Antibody recognition of a GFA family protein: notes on a sequence of binder variants

Target, a GFA family protein from Enterobacteriaceae (possibly one domain of it): MDIKLSGGCLCGLIRFTAINPVSTHSCSCDKCQKHSGCQTAVWLEFHSADVEWTGEGGIPSLYRSSETSSRAFCPRCGSSMGAIDDAPVTALLSGAFDHNECLIFSPQSHSFQDMKPDWWRKIMPDTAS

Starting antibody Fv, heavy chain (HC) and light chain (LC), each numbered sequentially: VH: QVQLVQSGAEVKKPGSSVKVSCKASGYTFTDYAIHWVRQAPGQGLEWMGWIQVYNGDTQYNEKFKGRVTITADKSTSTAYMELSSLRSEDTAVYYCARYGAKQNYWGQGTTVTVSS VL: DIQMTQSPSSLSASVGDRVTITCKASQNVYQYLAWYQQKPGKAPKSLISSAKNLASGVPSRFSGSGSGTDFTLTISSLQPEDFATYFCQQYWDIPRTFGQGTKVEIK

Structure prediction before any mutation:
Amino acid sequence: MDIKLSGGCLCGLIRFTAINPVSTHSCSCDKCQKHSGCQTAVWLEFHSADVEWTGEGGIPSLYRSSETSSRAFCPRCGSSMGAIDDAPVTALLSGAFDHNECLIFSPQSHSFQDMKPDWWRKIMPDTAS
Amino acid sequence: QVQLVQSGAEVKKPGSSVKVSCKASGYTFTDYAIHWVRQAPGQGLEWMGWIQVYNGDTQYNEKFKGRVTITADKSTSTAYMELSSLRSEDTAVYYCARYGAKQNYWGQGTTVTVSS
Amino acid sequence: DIQMTQSPSSLSASVGDRVTITCKASQNVYQYLAWYQQKPGKAPKSLISSAKNLASGVPSRFSGSGSGTDFTLTISSLQPEDFATYFCQQYWDIPRTFGQGTKVEIK
């Protein structure tokens, strides 16, 4: 059974559909924080072949953030979209999805817990602790 | 096989309104925006506006704002463009188009003639 | 509004000729420029998006180039089926705007 999701940037230039997410995780590493502007980011990962860019702007703009990964964003409105890895995985930010309230968007794991903000434990309890 | 099939030709009097339909098939209707473009006889193309089908958001060319309304019915996979207060210079072929990353698909066009 | 100006307005060429059509934007549209082909009585057909990316099924004799304000559509070896009117369109800003068109006639 295929799970199909959709989303896009704030201005509509960049839009996508994505099927069959392989994982959902959160991350508080430095690069995730700088990319999203938030102290924690929630990512849904897909095989890149399962992501289709449906907006008139085509694929998002890319910033090469490491030897293996690029950060994806809308060049017109600045919305952070995701990250595209060379090992053909596309991770999309949960905030970019049109309907992100269902259980598939709940992170199953968290990366770089040592960089997690102190206030998070007060209002967003760590499920691993 | 993406298809956009538009309603038939219309003859209208000045001051009246016209509503053109655009039925989409061959793709998931809510995944793409629908644009409306017109072409007066012997003239170039003029963008009228668009709708983001998934949420109903619209934007219009200011030339037509106040006279144009673009809507979509998700249950029938049909977009509509209504142009009010028609004038003789609104005589044109009206196209709907589905915009996408690699290419756009266009309806066959609907001729609207405004004459007294 | 971003004004799009095409040159020339029309041209005549022979089968096998290289044809070049230019499109100039009144302000920066980056790469957000499309080219369309339109035959009499038909809706426009996509040729190129993002200034240089061929649409599905478009022959490789068509190519696009440019960015910013100056764009070019090239047909490397004109074929009989290529007589048509060609339009550029910017999609960076609202309203989306088109060039006035270039009619290509085969001698």
């Amino acid at each position: 059974m295929d799970i199909k999701l959709s989303g896009g940037c704030l201005c509509g230039l960049i839009r996508f559909t994505a099927i069959n997410p392989v994982s959902t995780h959160s991350c508080s590493c430095d690069k995730c924080q700088k990319h999203s502007g938030c102290q924690t980011a929630v990512w849904l990962e897909f095989h890149s072949a399962d992501v289709e860019w449906t907006g008139e702007g085509g694929i998002p703009s890319l910033y090469r953030s490491s030897e293996t990964s690029s950060r994806a964003f809308c060049p017109r409105c600045g919305s952070s979209m995701g990250a595209i890895d060379d090992a053909p995985v596309t991770a999309l930010l949960s905030g970019a999805f049109d309907h992100n309230e269902c259980l598939i968007f709940s992170p199953q794991s968290h990366s770089f817990q040592d960089m997690k903000p102190d206030w998070w434990r007060k209002i967003m309890p760590d499920t691993a602790s | 096989q993406v298809q956009l099939v538009q309603s038939g030709a219309e003859v209208k009097k000045p001051g009246s309104s016209v509503k053109v339909s655009c039925k989409a098939s061959g793709y998931t209707f809510t995944d793409y925006a629908i644009h409306w473009v017109r072409q007066a006889p012997g003239q170039g193309l003029e963008w009228m506006g668009w709708i983001q089908v998934y949420n109903g958001d619209t934007q219009y060319n200011e030339k037509f704002k106040g006279r144009v309304t673009i809507t979509a019915d998700k249950s029938t996979s049909t977009a509509y463009m209504e142009l009010s207060s028609l004038r003789s210079e609104d005589t044109a072929v009206y196209y709907c188009a589905r915009y996408g990353a690699k290419q756009n698909y266009w309806g066959q066009g609907t001729t609207v003639t405004v004459s007294s | 509004d971003i004004q799009m100006t095409q040159s020339p307005s029309s041209l005549s060429a022979s089968v096998g000729d290289r044809v070049t059509i230019t499109c100039k934007a009144s302000q920066n549209v980056y790469q957000y420029l499309a080219w369309y082909q339109q035959k009499p009585g038909k809706a426009p057909k996509s040729l190129i998006s993002s200034a240089k990316n061929l649409a599905s099924g478009v022959p490789s004799r068509f190519s696009g180039s440019g960015s910013g304000t100056d764009f070019t559509l090239t047909i490397s070896s004109l074929q009989p089926e290529d007589f048509a009117t060609y339009f550029c369109q910017q999609y960076w800003d609202i309203p989306r705007t088109f060039g006035q068109g270039t009619k290509v006639e085969i001698k």

Every structure and every outcome below was computed by a structure prediction model, and none has been checked by experiment.

1. The first variant changed the starting design at three positions: HC Y54→M + HC A101→G + LC Y91→K. HC Y54 had hydrogen-bonded to the target's R15 and packed against R15 and D98. HC A101 had paired backbone to backbone with the target's G55, and LC Y91 had rested against its E56. Carrying all three substitutions, the binder was predicted to attach to the target less firmly than the starting design, which remained the best design so far. The model could not place the new side chains reliably. Methionine cannot replace tyrosine's hydrogen bond, which may have contributed, but the three effects cannot be separated.

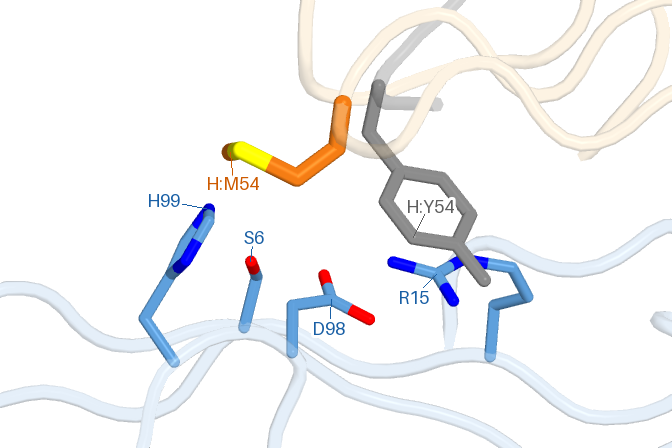
HC Y54→M beside target residues S6, R15, D98 and H99, with the old side chain in gray, the new one in orange and the target's residues in blue. These views use one predicted model apiece and draw its polar contacts as dashes; the text goes by what most predictions agree on, which may be fewer bonds.

2. The next variant, again built on the starting design, carried HC Y54→L + LC Y91→L. The tyrosines replaced were the one on the target's R15 and D98 and the one against its E56. Effect on affinity, HC Y54→L + LC Y91→L: predicted detrimental. Neither leucine received a trustworthy position. Leucine is nonpolar and has no aromatic ring, a likely poor match for charged neighbors at both sites, though the pair was only tested together.

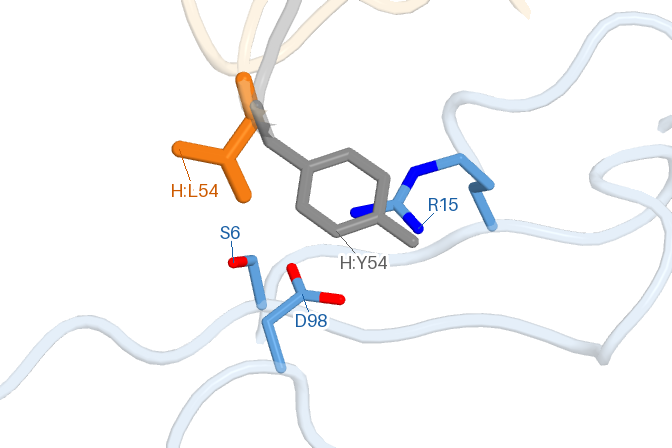
HC Y54→L beside target residues S6, R15 and D98.

3. Attention moved to the third heavy-chain loop with HC Y99→L + HC G100→R. HC Y99 had packed against the target's E56, while HC G100 had only light contact with T54, G55 and E56. The pair was expected to weaken binding, so the starting design still stood. No dependable contacts could be read for either new residue. Arginine is far bulkier than glycine and may have been hard to fit there, even with the acidic E56 nearby, but the leucine could equally be responsible.

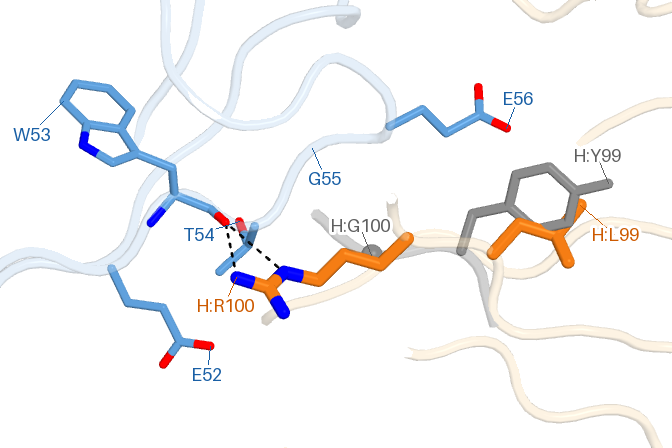
HC Y99→L and HC G100→R beside target residues E52, W53, T54, G55 and E56.

4. This variant made a single substitution, HC Y54→F, at the residue that hydrogen-bonded to the target's R15 and packed against R15 and D98. Flag on HC Y54→F: possible affinity loss, by prediction. The starting design was kept. The phenylalanine's position was too uncertain to interpret. Since phenylalanine differs from tyrosine only by lacking the hydroxyl, the missing hydrogen bond to R15 is the likely reason in this starting arrangement.

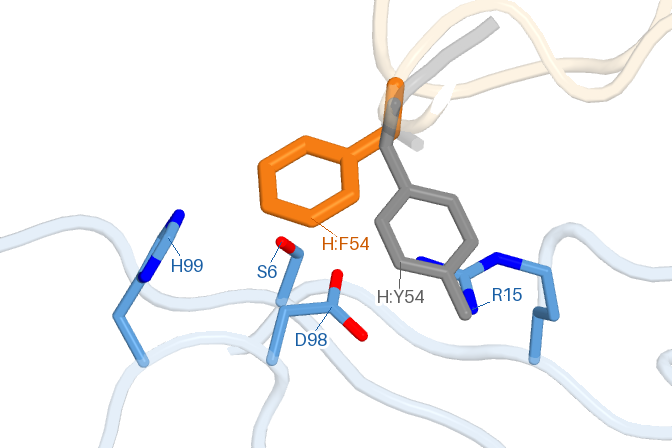
HC Y54→F beside target residues S6, R15, D98 and H99.

5. One substitution in each chain came next: HC Y99→L + LC Y32→R. HC Y99 had covered the target's E56, and LC Y32 had packed against L13, G57 and P75. There was reason to expect, from the model, that the pair made binding to the target weaker, and neither substitution was carried forward. The predicted placement of both was unreliable. A charged arginine probably suits the largely nonpolar surface of L13, G57 and P75 less well than a tyrosine ring, though HC Y99→L may have shared in the loss.

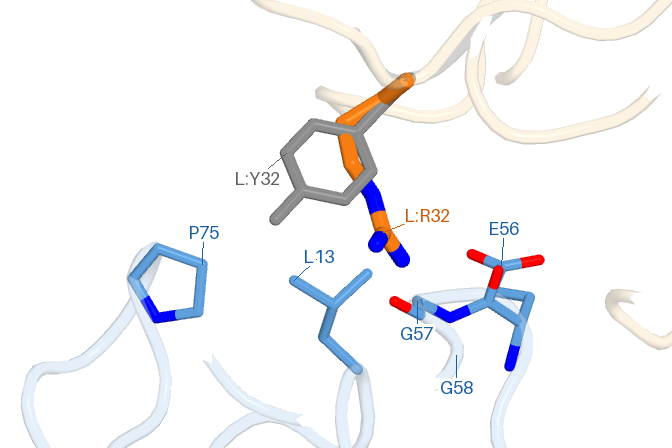
LC Y32→R, laid onto the earlier design's pose, beside target residues L13, E56, G57, G58 and P75.

6. Here HC Y54→R + HC G100→V were introduced together. The first replaced the tyrosine on the target's R15 and D98; the second replaced the glycine lightly touching T54, G55 and E56. Scored HC Y54→R + HC G100→V. Verdict: predicted loss. The best design so far was unchanged. Once more the model settled on no firm position for the new residues. Arginine would bring a positive charge toward the target's R15, a plausible source of repulsion, although D98 might have offset it.

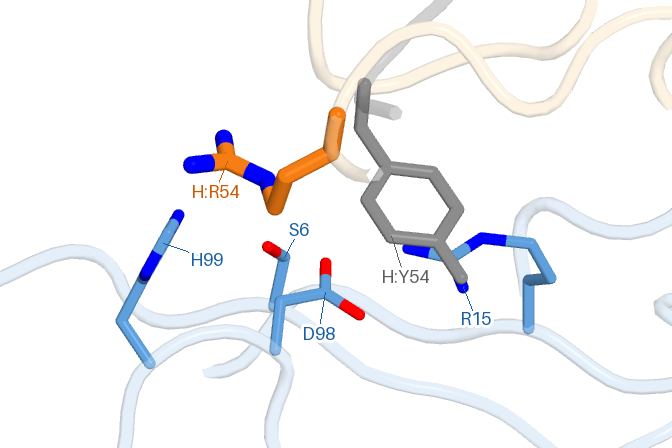
HC Y54→R beside target residues S6, R15, D98 and H99.

7. Three positions changed at once: HC Y99→W + LC Y32→P + LC Y91→K. HC Y99 and LC Y91 had both rested against the target's E56, and LC Y32 against L13, G57 and P75. Carrying these substitutions, the binder was predicted to attach less firmly, and the starting design was retained. The model's placement was again too doubtful to give contacts. Proline lacks the broad aromatic ring that had covered L13 and P75, which may have mattered, but no single substitution can be blamed.

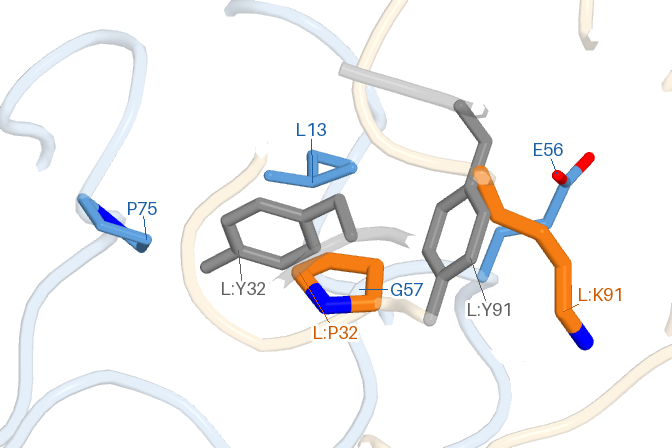
LC Y32→P and LC Y91→K beside target residues L13, E56, G57 and P75.

8. This variant carried HC Q52→Y alone. HC Q52 had made only slight contact with the target's G12 and R15. Effect on affinity, HC Q52→Y: predicted detrimental. The starting design stayed in place. With the tyrosine's position uncertain and so little contact to lose, the contacts do not explain the result.

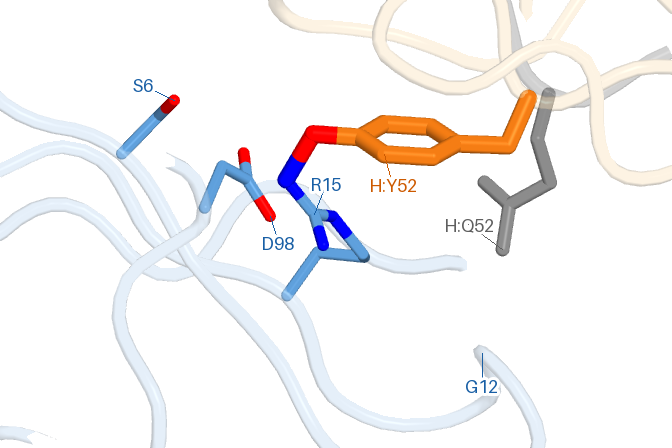
HC Q52→Y beside target residues S6, G12, R15 and D98.

9. Next came HC Y32→G, which removed a side chain that had packed against the target's T54. HC Y32→G was expected to improve binding, and it was carried forward as the best design so far. The modelled pose shifted. HC G32 had only slight contact with the target's R15, but HC D31 exchanged its salt bridge with K4 for one with R15, while sitting near the like-charged D98. The side chain of HC Q52 gained a hydrogen bond to the backbone of L10. HC Y54 lost both its hydrogen bond to R15 and its packing there. The gain probably came from the new arrangement, since glycine has no side chain to contribute.

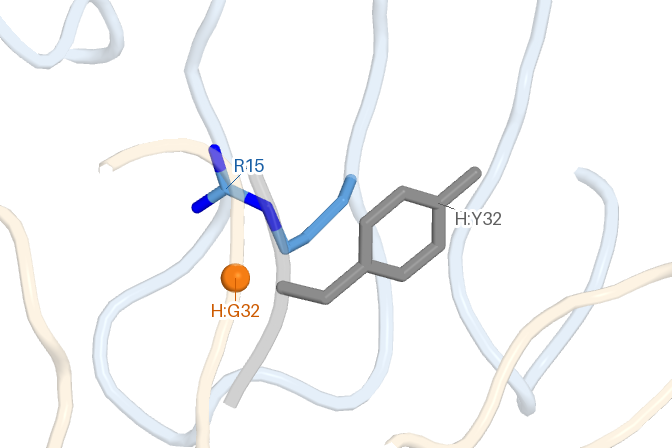
HC Y32→G beside target residue R15, with the earlier binder laid onto the new pose.

10. Building on that glycine, this variant carried HC D31→E + HC Y99→F. HC D31 had its salt bridge with the target's R15 and its uneasy neighbor D98; HC Y99 packed against E56. Flag on HC D31→E + HC Y99→F: possible affinity gain, by prediction. Both were carried forward. HC E31 formed a salt bridge with K4, packed against S6 and hydrogen-bonded to R15 through its own backbone. HC F99 still covered E56, and HC A101 regained its backbone pairing with G55. Glutamate keeps aspartate's charge on a longer side chain, which may have helped it engage K4, but the two contributions were not separated.

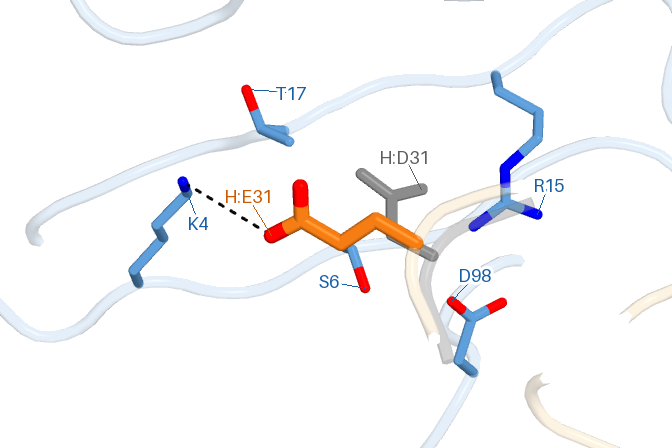
HC D31→E beside target residues K4, S6, R15, T17 and D98.

11. The new glutamate was then tested directly with HC E31→V. It had held the salt bridge with the target's K4, the packing against S6 and the backbone hydrogen bond to R15. There was reason to expect, from the model, that HC E31→V made binding weaker, so HC E31 was kept. HC V31 retained only the backbone hydrogen bond to R15, and HC A101 lost its pairing with G55. Valine has no charge to offer K4, the likeliest reason for the loss.

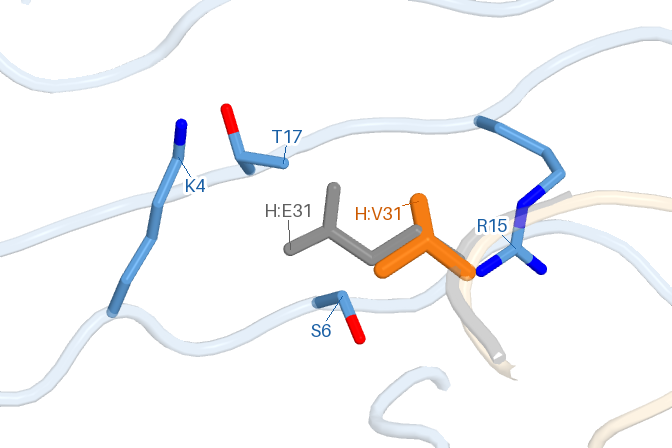
HC E31→V beside target residues K4, S6, R15 and T17.

12. Two heavy-chain substitutions followed: HC T30→R + HC A101→V. HC T30 had lightly touched the target's D98. HC A101 had paired through its backbone with T54 and G55 and packed against T54. Scored HC T30→R + HC A101→V. Verdict: predicted loss. Neither was carried forward. HC R30 gained a hydrogen bond to H99 and packed against it, and the side chain of LC Y91 gained a hydrogen bond to the backbone of E56. HC V101 kept its contacts with T54 but lost the pairing with G55. Valine's extra bulk may have disturbed that pairing, though the share owed to HC T30→R is unknown.

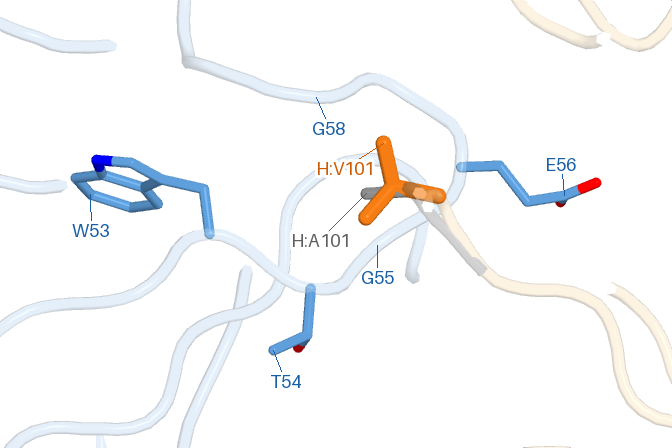
HC A101→V beside target residues W53, T54, G55, E56 and G58.

13. This variant combined HC G32→Y + HC Y54→W + LC Y91→R, the first restoring the original tyrosine. HC G32 had barely met the target's R15, and HC Y54 had packed against D98. LC Y91 had packed against L13 and E56, with a backbone hydrogen bond to R76. Carrying all three, the binder was predicted to attach to the target far more firmly, and all three were carried forward. HC Y32 packed against T54, HC W54 covered G12, R15 and D98, and LC R91 added a salt bridge to its packing against E56. The side chain of HC Q52 hydrogen-bonded to the backbone of C11, and LC W92 reached L13. In exchange, HC W50 lost its packing against C11 and HC K102 its salt bridge with E52. Larger aromatic surface and a charge opposite to E56 plausibly explain the large gain, but not how it divides among the three.

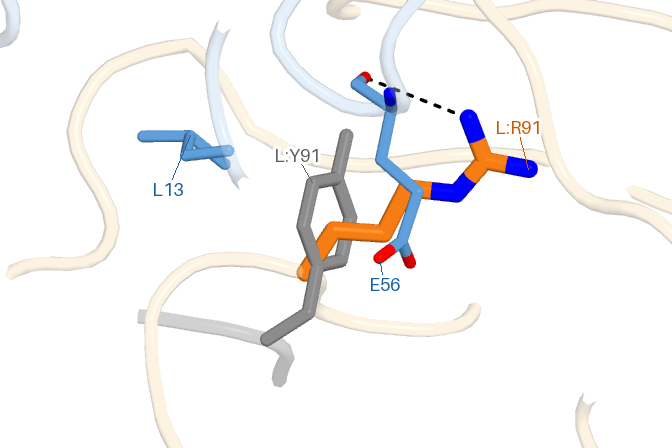
LC Y91→R beside target residues L13 and E56.

14. On this new best, the next variant carried HC F99→L + LC S50→N. HC F99 had packed against the target's E56, and LC S50 had lightly touched G57. Effect on affinity, HC F99→L + LC S50→N: none expected, by prediction. The best design so far was left unchanged. HC L99 kept only slight contact with T54 and E56, and HC A101 lost its backbone pairing and packing with T54. Against that, the side chain of LC N50 hydrogen-bonded to the backbone of G57, and HC E31 packed against S6. These gains and losses may have offset each other.

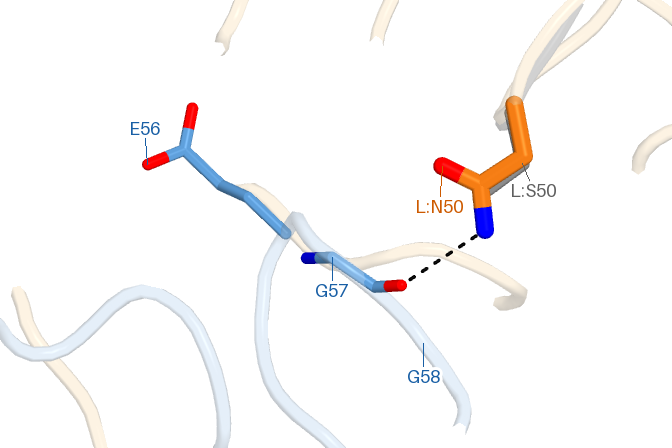
LC S50→N beside target residues E56, G57 and G58.

15. Finally, HC Y32→F was tried at the tyrosine packed against the target's T54. HC Y32→F was expected to leave binding as it was, and the tyrosine was kept. HC F32 packed against T54 in the same way. Only the hydroxyl had gone, so the ring probably supplies what matters here.

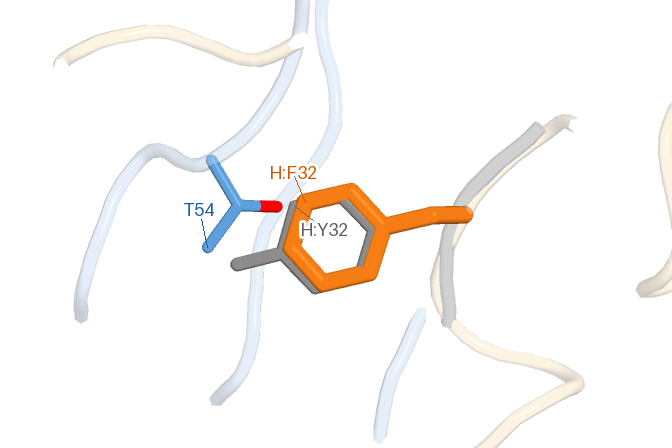
HC Y32→F beside target residue T54.

The best design overall was the variant from paragraph 13, predicted to bind far better than the start. It differs from the start by HC D31→E + HC Y54→W + HC Y99→F + LC Y91→R: VH: QVQLVQSGAEVKKPGSSVKVSCKASGYTFTEYAIHWVRQAPGQGLEWMGWIQVWNGDTQYNEKFKGRVTITADKSTSTAYMELSSLRSEDTAVYYCARFGAKQNYWGQGTTVTVSS VL: DIQMTQSPSSLSASVGDRVTITCKASQNVYQYLAWYQQKPGKAPKSLISSAKNLASGVPSRFSGSGSGTDFTLTISSLQPEDFATYFCQQRWDIPRTFGQGTKVEIK

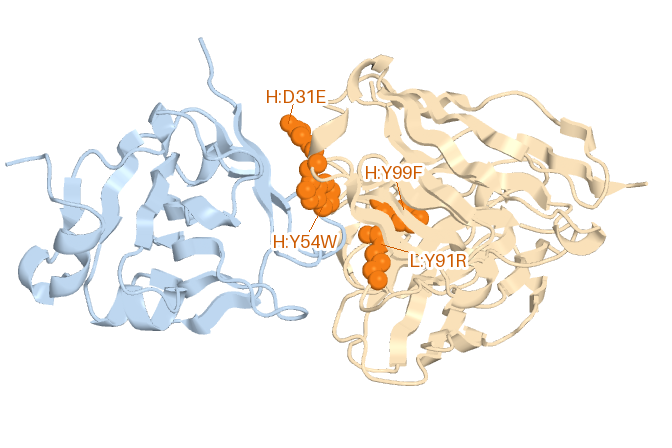
The whole final complex, with the target in pale blue, the binder in pale orange and the side chains that differ from the start as orange spheres.

What the predictions favor against this target is a set of aromatic contacts flanked by well-matched charges. HC 31 wants an acid facing K4, and glutamate served well; uncharged valine was predicted to weaken binding. HC 32 suits an aromatic ring against T54, with or without a hydroxyl, although glycine helped in the earlier pose. HC 54 favors a broad aromatic over G12, R15 and D98. Tryptophan appeared there in the large gain, while methionine, leucine, phenylalanine and arginine all appeared in weaker variants, of which only phenylalanine was tested alone.

At HC 99, phenylalanine kept contact with E56, and leucine gave mixed results in company. HC 100 and HC 101 are best left small: larger residues at either position, and glycine at HC 101, occurred only in weaker combinations. HC Q52 is worth keeping for its hydrogen bond to the backbone of C11.

On the light chain, LC Y32 suits the nonpolar patch of L13, G57 and P75, and arginine or proline there is a poor bet. LC 91 favors arginine, paired with E56; lysine shares its charge but appeared only in weaker combinations, so charge alone may not suffice. LC W92, LC D93 and LC R96 were never varied. Their modelled contacts, with L13, P75 and R76, with R76, and with E56 respectively, are reasons to leave them alone.